# Editing a nanobody against a DUF982 protein

The target was a DUF982 domain-containing protein from Hyphomicrobiales: MRDSWETPVKVMFNGDTRDSASTMDAADCVFSCCPEESGPVYDTAMRCFAEVFDERQSPTKARDAFVELIESSPSIEIVATR

The starting nanobody, numbered sequentially along the chain, was: QVQLVESGGGLVQAGGSLRLSCAASGFTSSPTIIHWYRQAPGKEREWVAAIMIGYPIAHYADSVKGRFTISRDNAKNTVYLQMNSLKPEDTAVYYCNVVTQDRSGYVSNYWGQGTQVTVSA

Computed backbone of the complex, before any changes:
Amino acid sequence: MRDSWETPVKVMFNGDTRDSASTMDAADCVFSCCPEESGPVYDTAMRCFAEVFDERQSPTKARDAFVELIESSPSIEIVATR
Amino acid sequence: QVQLVESGGGLVQAGGSLRLSCAASGFTSSPTIIHWYRQAPGKEREWVAAIMIGYPIAHYADSVKGRFTISRDNAKNTVYLQMNSLKPEDTAVYYCNVVTQDRSGYVSNYWGQGTQVTVSA
Repeated sequence: MRDSWETPVKVMFNGDTRDSASTMDAADCVFSCCPEESGPVYDTAMRCFAEVFDERQSPTKARDAFVELIESSPSIEIVATR
Repeated sequence: QVQLVESGGGLVQAGGSLRLSCAASGFTSSPTIIHWYRQAPGKEREWVAAIMIGYPIAHYADSVKGRFTISRDNAKNTVYLQMNSLKPEDTAVYYCNVVTQDRSGYVSNYWGQGTQVTVSA
């Protein structure tokens, strides 16, 4: 399946910035930046990513879930909108 | 010739433990994310746990957090799911799933055959 977003999400964690332009990029960010985060928003995002990879959900939904997760996390920032 | 071989399922009493294994071979692209899923009779398949190659931290569904542990043995290309404090509601077929990405960004996923876990009251 093709796994790309038309509009990337730029995030910052511990002074490092990265562009997330796909569900795989978002997963990589979460696994590298969010080692102890939990809760409903987090579970929803992880479940959404898994559903996209299982071809039961669109990559756009994964982008929305990732943005919501980052907006709710005190450890990570969306750089482009700040 | 991608092969995922699951093992370790069985019948166990509530409160017991099981360890599932998923041995992976035959990949031409590097595995990127490894998931465990489960499906109970009459229910949709649900995500249980995930680990990404290169990162030590795993993630879990809320229903299993604190009871299940996913781990990986790099030397054996094998992923494990340690299941403790098992409950009857954990009864399901457990599936190993591997997600890979090629250089063009195309994502593929692969499934094992599943292994039955039955937890009696």

All structures and binding changes here were predicted by a model, not measured.

## CDR2, CDR3 and the target's N-terminus

The first mutant changed the starting nanobody, the initial template, by Y to F at position 55, S to N at 104 and N to D at 109. Y55 had hydrogen-bonded to target D28 and rested against F31 and S32, S104 had grazed target R2, and N109 had bonded to target F53's backbone. The effect on predicted binding was a large drop. No reliable pose emerged, so lost hydrogen bonds were only a possible cause.

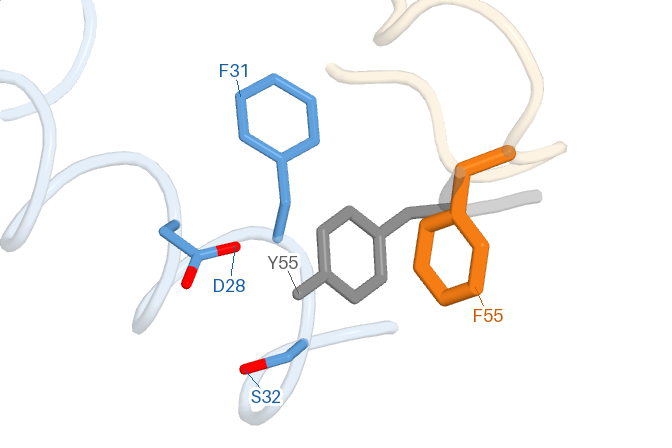
Y to F at position 55, overlaid on the earlier pose, with the old side chain gray, the new orange, and target D28, F31 and S32 blue. Only one of the repeated predictions is pictured each time, with dashes for its possible hydrogen bonds; the text counts only contacts that most of the models share.

Next came A to V at position 50, M to Y at 52 and Y to I at 106. A50 had grazed target F31, M52 had met target D28 and F31, and Y106 had contacted target M1 and R2. With these applied, predicted binding stayed about flat, and the template stood. V50 reached F31 and Y52 hydrogen-bonded to D28, but I106 lost contact and binder Y55 and H59 lost hydrogen bonds, perhaps cancelling the gains.

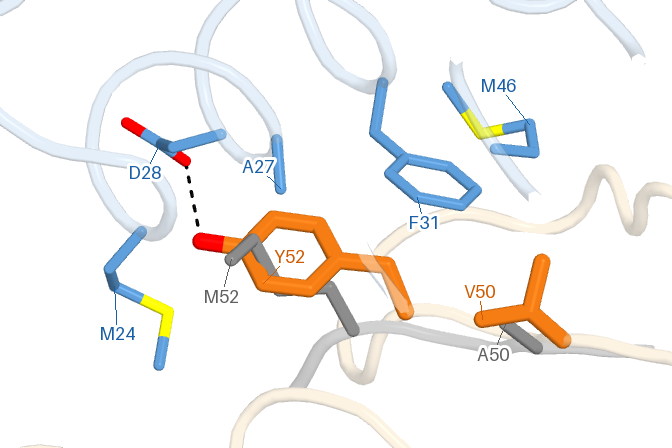
M to Y at position 52 and A to V at 50, near target D28, F31 and M46.

Another mutant combined I to E at position 51, Y to P at 55, S to W at 104 and Y to H at 106. Both tyrosines had hydrogen-bonded to the target, which the other two only brushed. As modelled, this appeared to impair binding severely, leaving no dependable pose. Proline may have distorted CDR2, but no edit was isolated.

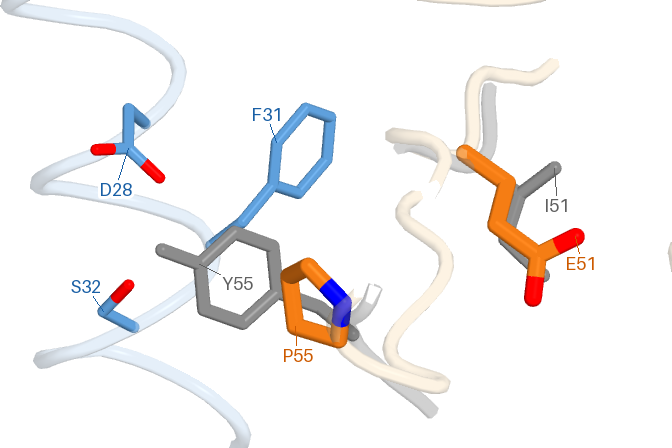
Y to P at position 55 and I to E at 51, with target D28, F31 and S32.

Y to F at position 106 replaced a residue that lay against target M1 and R2 and bonded to M1's backbone. It did essentially nothing to predicted binding and was not kept. F106 still touched M1, suggesting the hydroxyl was dispensable.

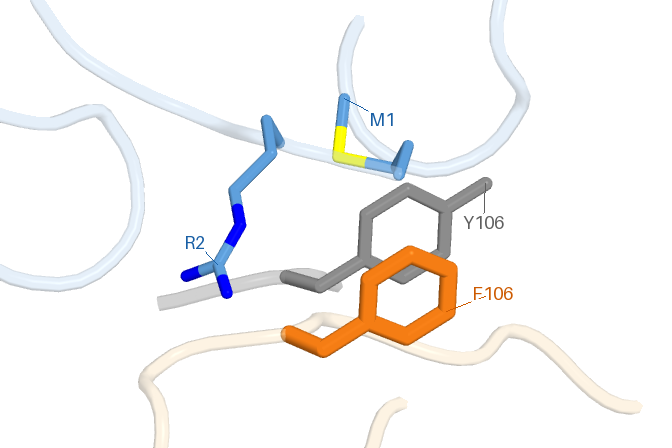
Y to F at position 106, beside target M1 and R2.

M to F at position 52 came with V to I at 99 and G to A at 105. On the target, M52 had touched D28 and F31, V99 had touched F53, and G105 had skimmed M1. Once these were applied, predicted binding fell steeply. No trustworthy pose was available to explain it, though all three edits added bulk.

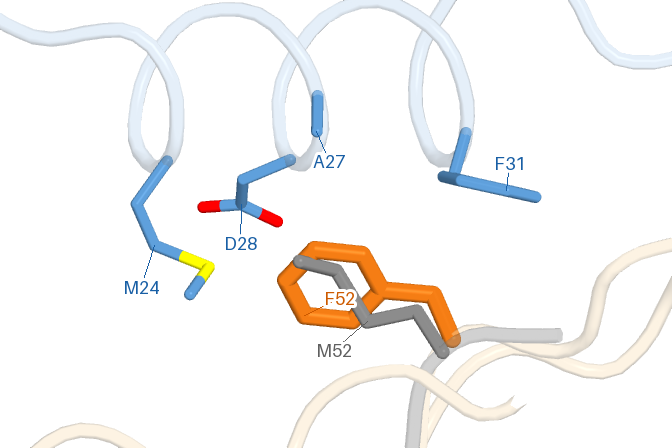
M to F at position 52, with target M24, A27, D28 and F31.

## The acidic patch and the surface around target F31

P to R at position 31 changed a CDR1 residue with no steady target contact. In the model it appeared to enhance binding, and this mutant became the template. R31 lay against target M24 and formed salt bridges with D25 and D28. Its long, positively charged side chain probably suited these acids, which sit about a helical turn apart.

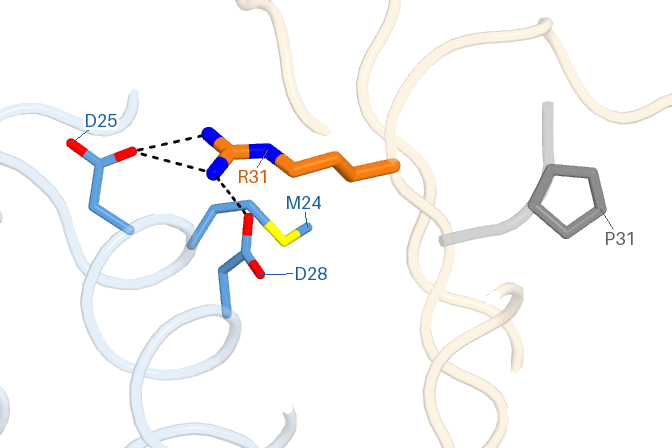
P to R at position 31, with the old binder overlaid on the new pose, near target M24, D25 and D28.

The next mutant carried A to M at position 50, I to T at 57 and H to L at 59. A50 and I57 had only brushed target F31, while H59 had touched target F31 and M46 and hydrogen-bonded to Y42. Together the edits improved predicted binding, and all entered the template. M50 reached target F31, T57 met P35, and L59 covered V30, F31 and P35. Better coverage of this hydrophobic surface plausibly outweighed the lost hydrogen bond.

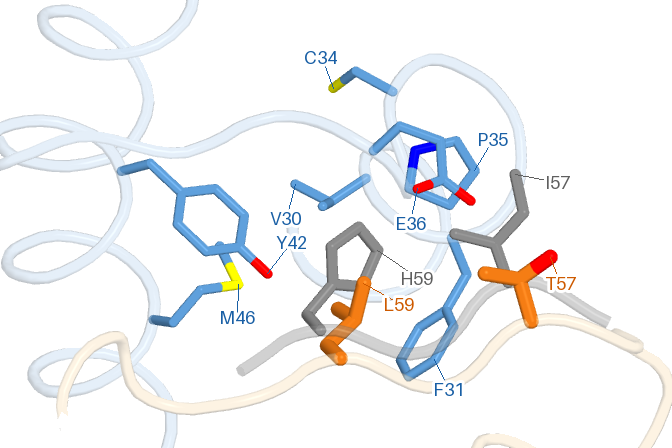
H to L at position 59 and I to T at 57, near target V30, F31, P35 and Y42.

R to P at position 31 reverted the residue contacting target M24, D25 and D28. With proline back, predicted binding went down, so arginine stayed. P31 made no lasting contact, supporting the idea that the salt bridges mattered.

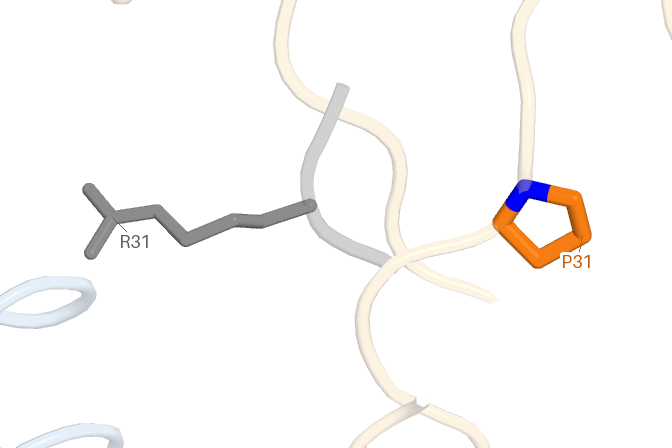
R to P at position 31, with the old binder overlaid on the new pose and no target residue near enough to draw.

Then came L to M at position 59, V to W at 99, Q to P at 101 and Y to N at 106. The old residues had touched the target's F31 patch, F53, M24 and M1, respectively. The modelled combination appeared to weaken binding. M59 stayed on the patch and W99 reached additional target residues, but P101 and N106 largely let go. Looser CDR3 contact with M1 may have contributed.

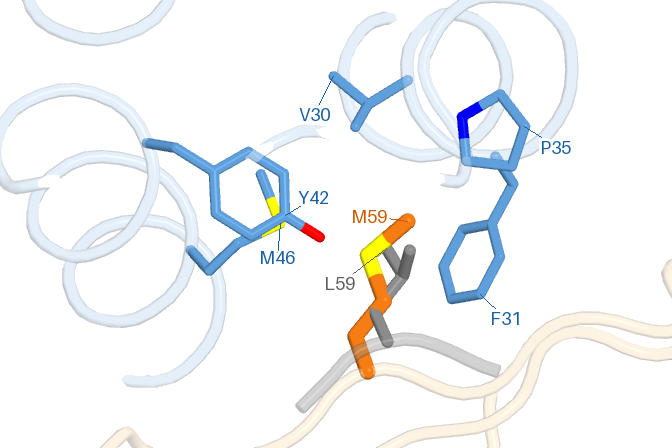
L to M at position 59, near target V30, F31, P35 and M46.

Another mutant joined R to I at position 31, H to F at 35, Y to F at 55 and V to N at 107. On the target, R31 had paired with D25 and D28, H35 had touched F53, Y55 had bonded to D28, and V107 to M1's backbone. The net effect was reduced predicted binding. F35 added contact with target A50, but those salt bridges and hydrogen bonds vanished, probably a greater loss.

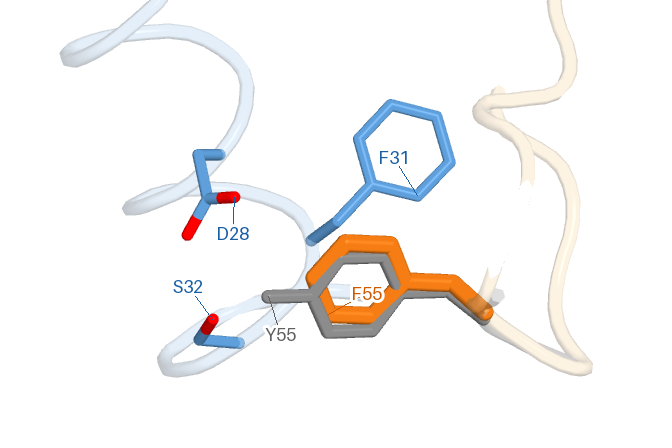
Y to F at position 55, beside target D28, F31 and S32.

## The interface rim and target D28

I to S at position 53, A to G at 58, T to F at 100 and S to D at 108 came together. Of the old residues, only A58 had even grazed the target, at F31 and P35. With these applied, predicted binding went up, and all four joined the template. G58 still only grazed those residues, F100 brushed target M24, and the others made no steady contact, so the contacts did not explain the gain.

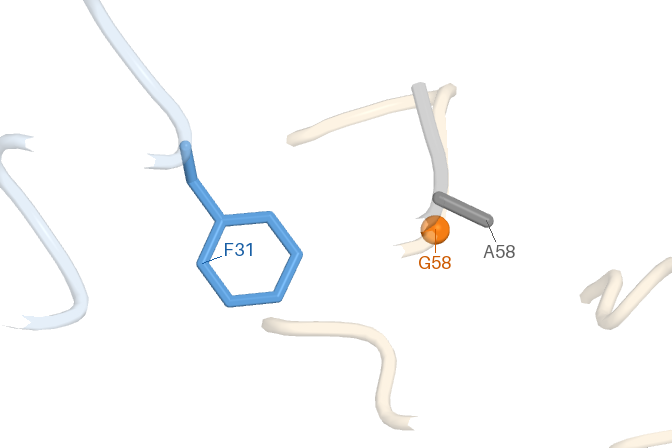
A to G at position 58, near target F31.

Next were R to K at position 31, Y to R at 55, F to V at 100 and V to L at 107. R31 and Y55 had shared target D28, F100 had brushed target M24, and V107 had rested on target M1 and D3. The modelled edits appeared to impair binding greatly. K31 paired with target D25 but not D28, while R55 paired with D28 but sat near target R18. Lysine's shorter reach and charge repulsion were both plausible causes.

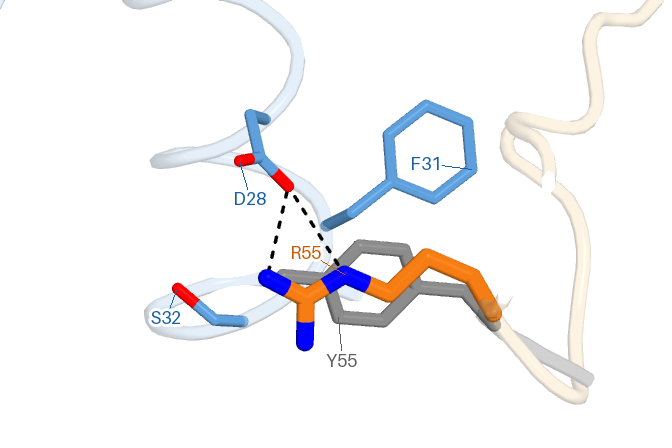
Y to R at position 55, with target D28, F31 and S32.

M to R at position 52 replaced a side chain nestled against target A27, D28 and F31. This edit alone reduced predicted binding. R52 gained a salt bridge to D28 but lost A27, and binder Y55 lost its hydrogen bond to D28. Arginine probably competed for an acid that already had partners.

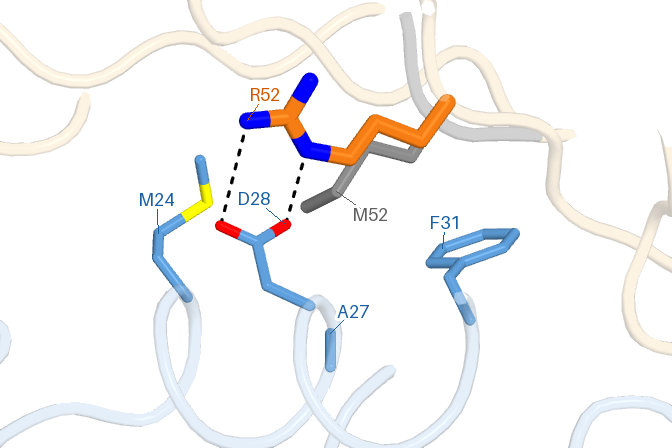
M to R at position 52, near target M24, A27, D28 and F31.

## CDR2 side chains and the target's backbone

T to G at position 57, L to H at 59 and R to S at 103 followed. T57 had touched target P35, L59 had covered target V30, F31, P35 and M46, and R103 had no steady partner. When these were applied, predicted binding went down. G57 lost P35 and H59 missed V30, again suggesting that hydrophobic coverage mattered here.

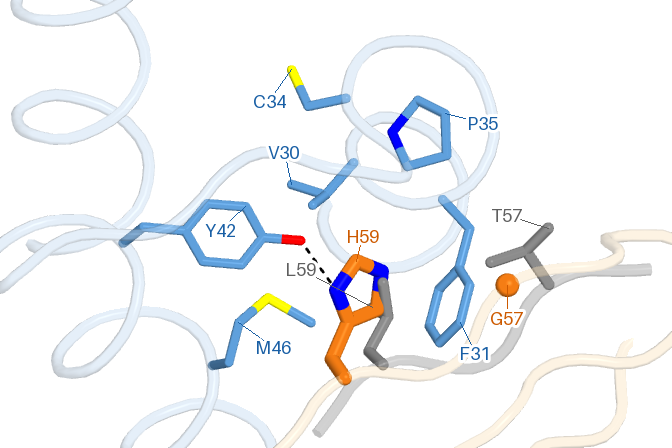
L to H at position 59 and T to G at 57, near target V30, F31, P35 and M46.

G to A at position 105 altered a residue bonded backbone to backbone with target D3. Modelled alone, it appeared to leave binding unaffected, and the template kept glycine. The bond survived, presumably because it needed no side chain and a methyl group fitted.

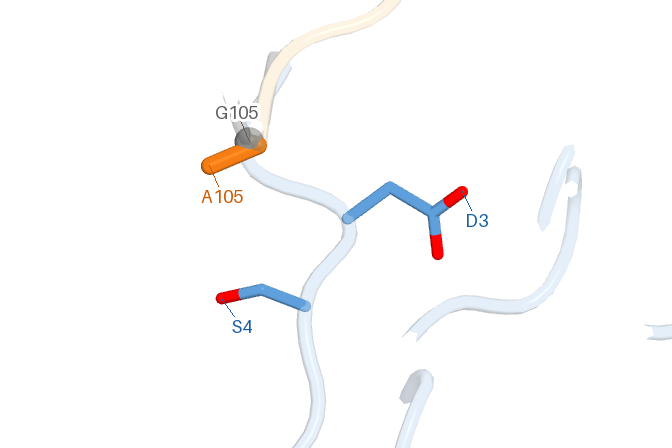
G to A at position 105, beside target D3 and S4.

Y to H at position 55 swapped the ring that bonded to target D28 and lay across D28, F31 and S32. The result was weaker predicted binding. H55 kept the hydrogen bond but lost its packing against D28, and binder T57 slipped off target P35. Tyrosine's size therefore seemed to matter too.

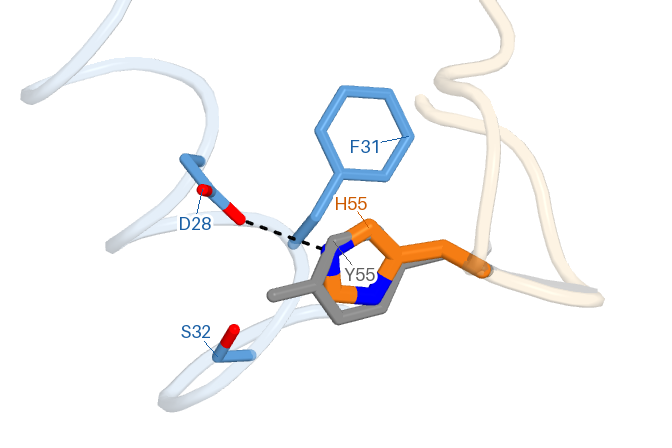
Y to H at position 55, with target D28, F31 and S32.

A further mutant combined I to L at position 51, Y to G at 55, Y to L at 106 and N to Q at 109. On the target, I51 had grazed F31, Y55 had covered D28, F31 and S32, Y106 had touched M1 and R2, and N109 had bonded to F53's backbone. With these applied, predicted binding dropped sharply. Q109 kept its bond and L51 changed little, but G55 lost contact and L106 nearly did. Losing the aromatic rings was a likely cause.

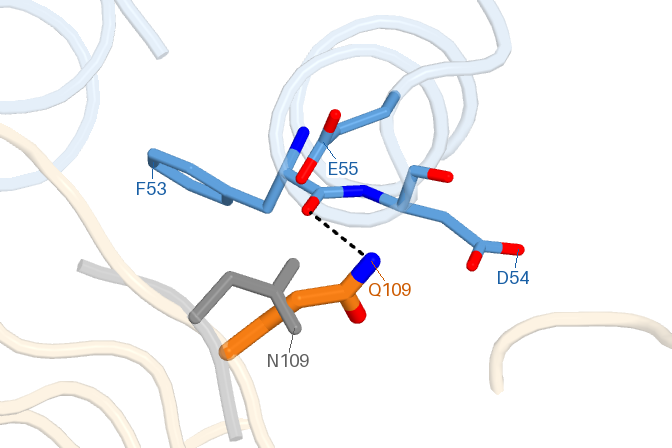
N to Q at position 109, near target F53, D54 and E55.

## The whole interface

The best design carried R31, M50, S53, T57, G58, L59, F100 and D108, and was predicted to bind far better than the start: QVQLVESGGGLVQAGGSLRLSCAASGFTSSRTIIHWYRQAPGKEREWVAMIMSGYPTGLYADSVKGRFTISRDNAKNTVYLQMNSLKPEDTAVYYCNVVFQDRSGYVDNYWGQGTQVTVSA

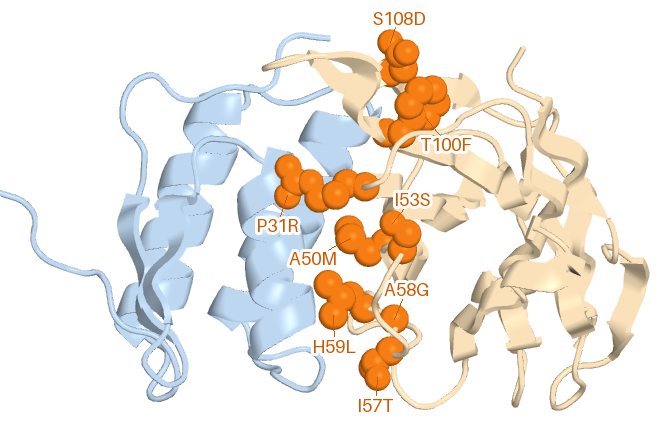
The final complex, with the target pale blue, the binder pale orange and side chains differing from the start as orange spheres.

The predictions favored arginine at binder position 31, facing target D25 and D28, with methionine at 52 and tyrosine at 55 against target D28 and F31. Single edits supported all three. They also favored nonpolar side chains around target F31, from binder M50 and L59 alongside T57, although these helped only as a tested group. The same caution applied to binder S53, G58, F100 and D108, whose benefit remained unexplained.

Binder I33, H35 and V99 surrounded target F53, while framework aromatics Y37, W47 and W111 covered the same helix. Binder positions 105 and 106 tolerated conservative edits. The predictions argued against replacing Y55, since every mutant that did so fared worse, and against giving up R31, putting a positive charge at 52, or thinning the hydrophobic contact around target F31.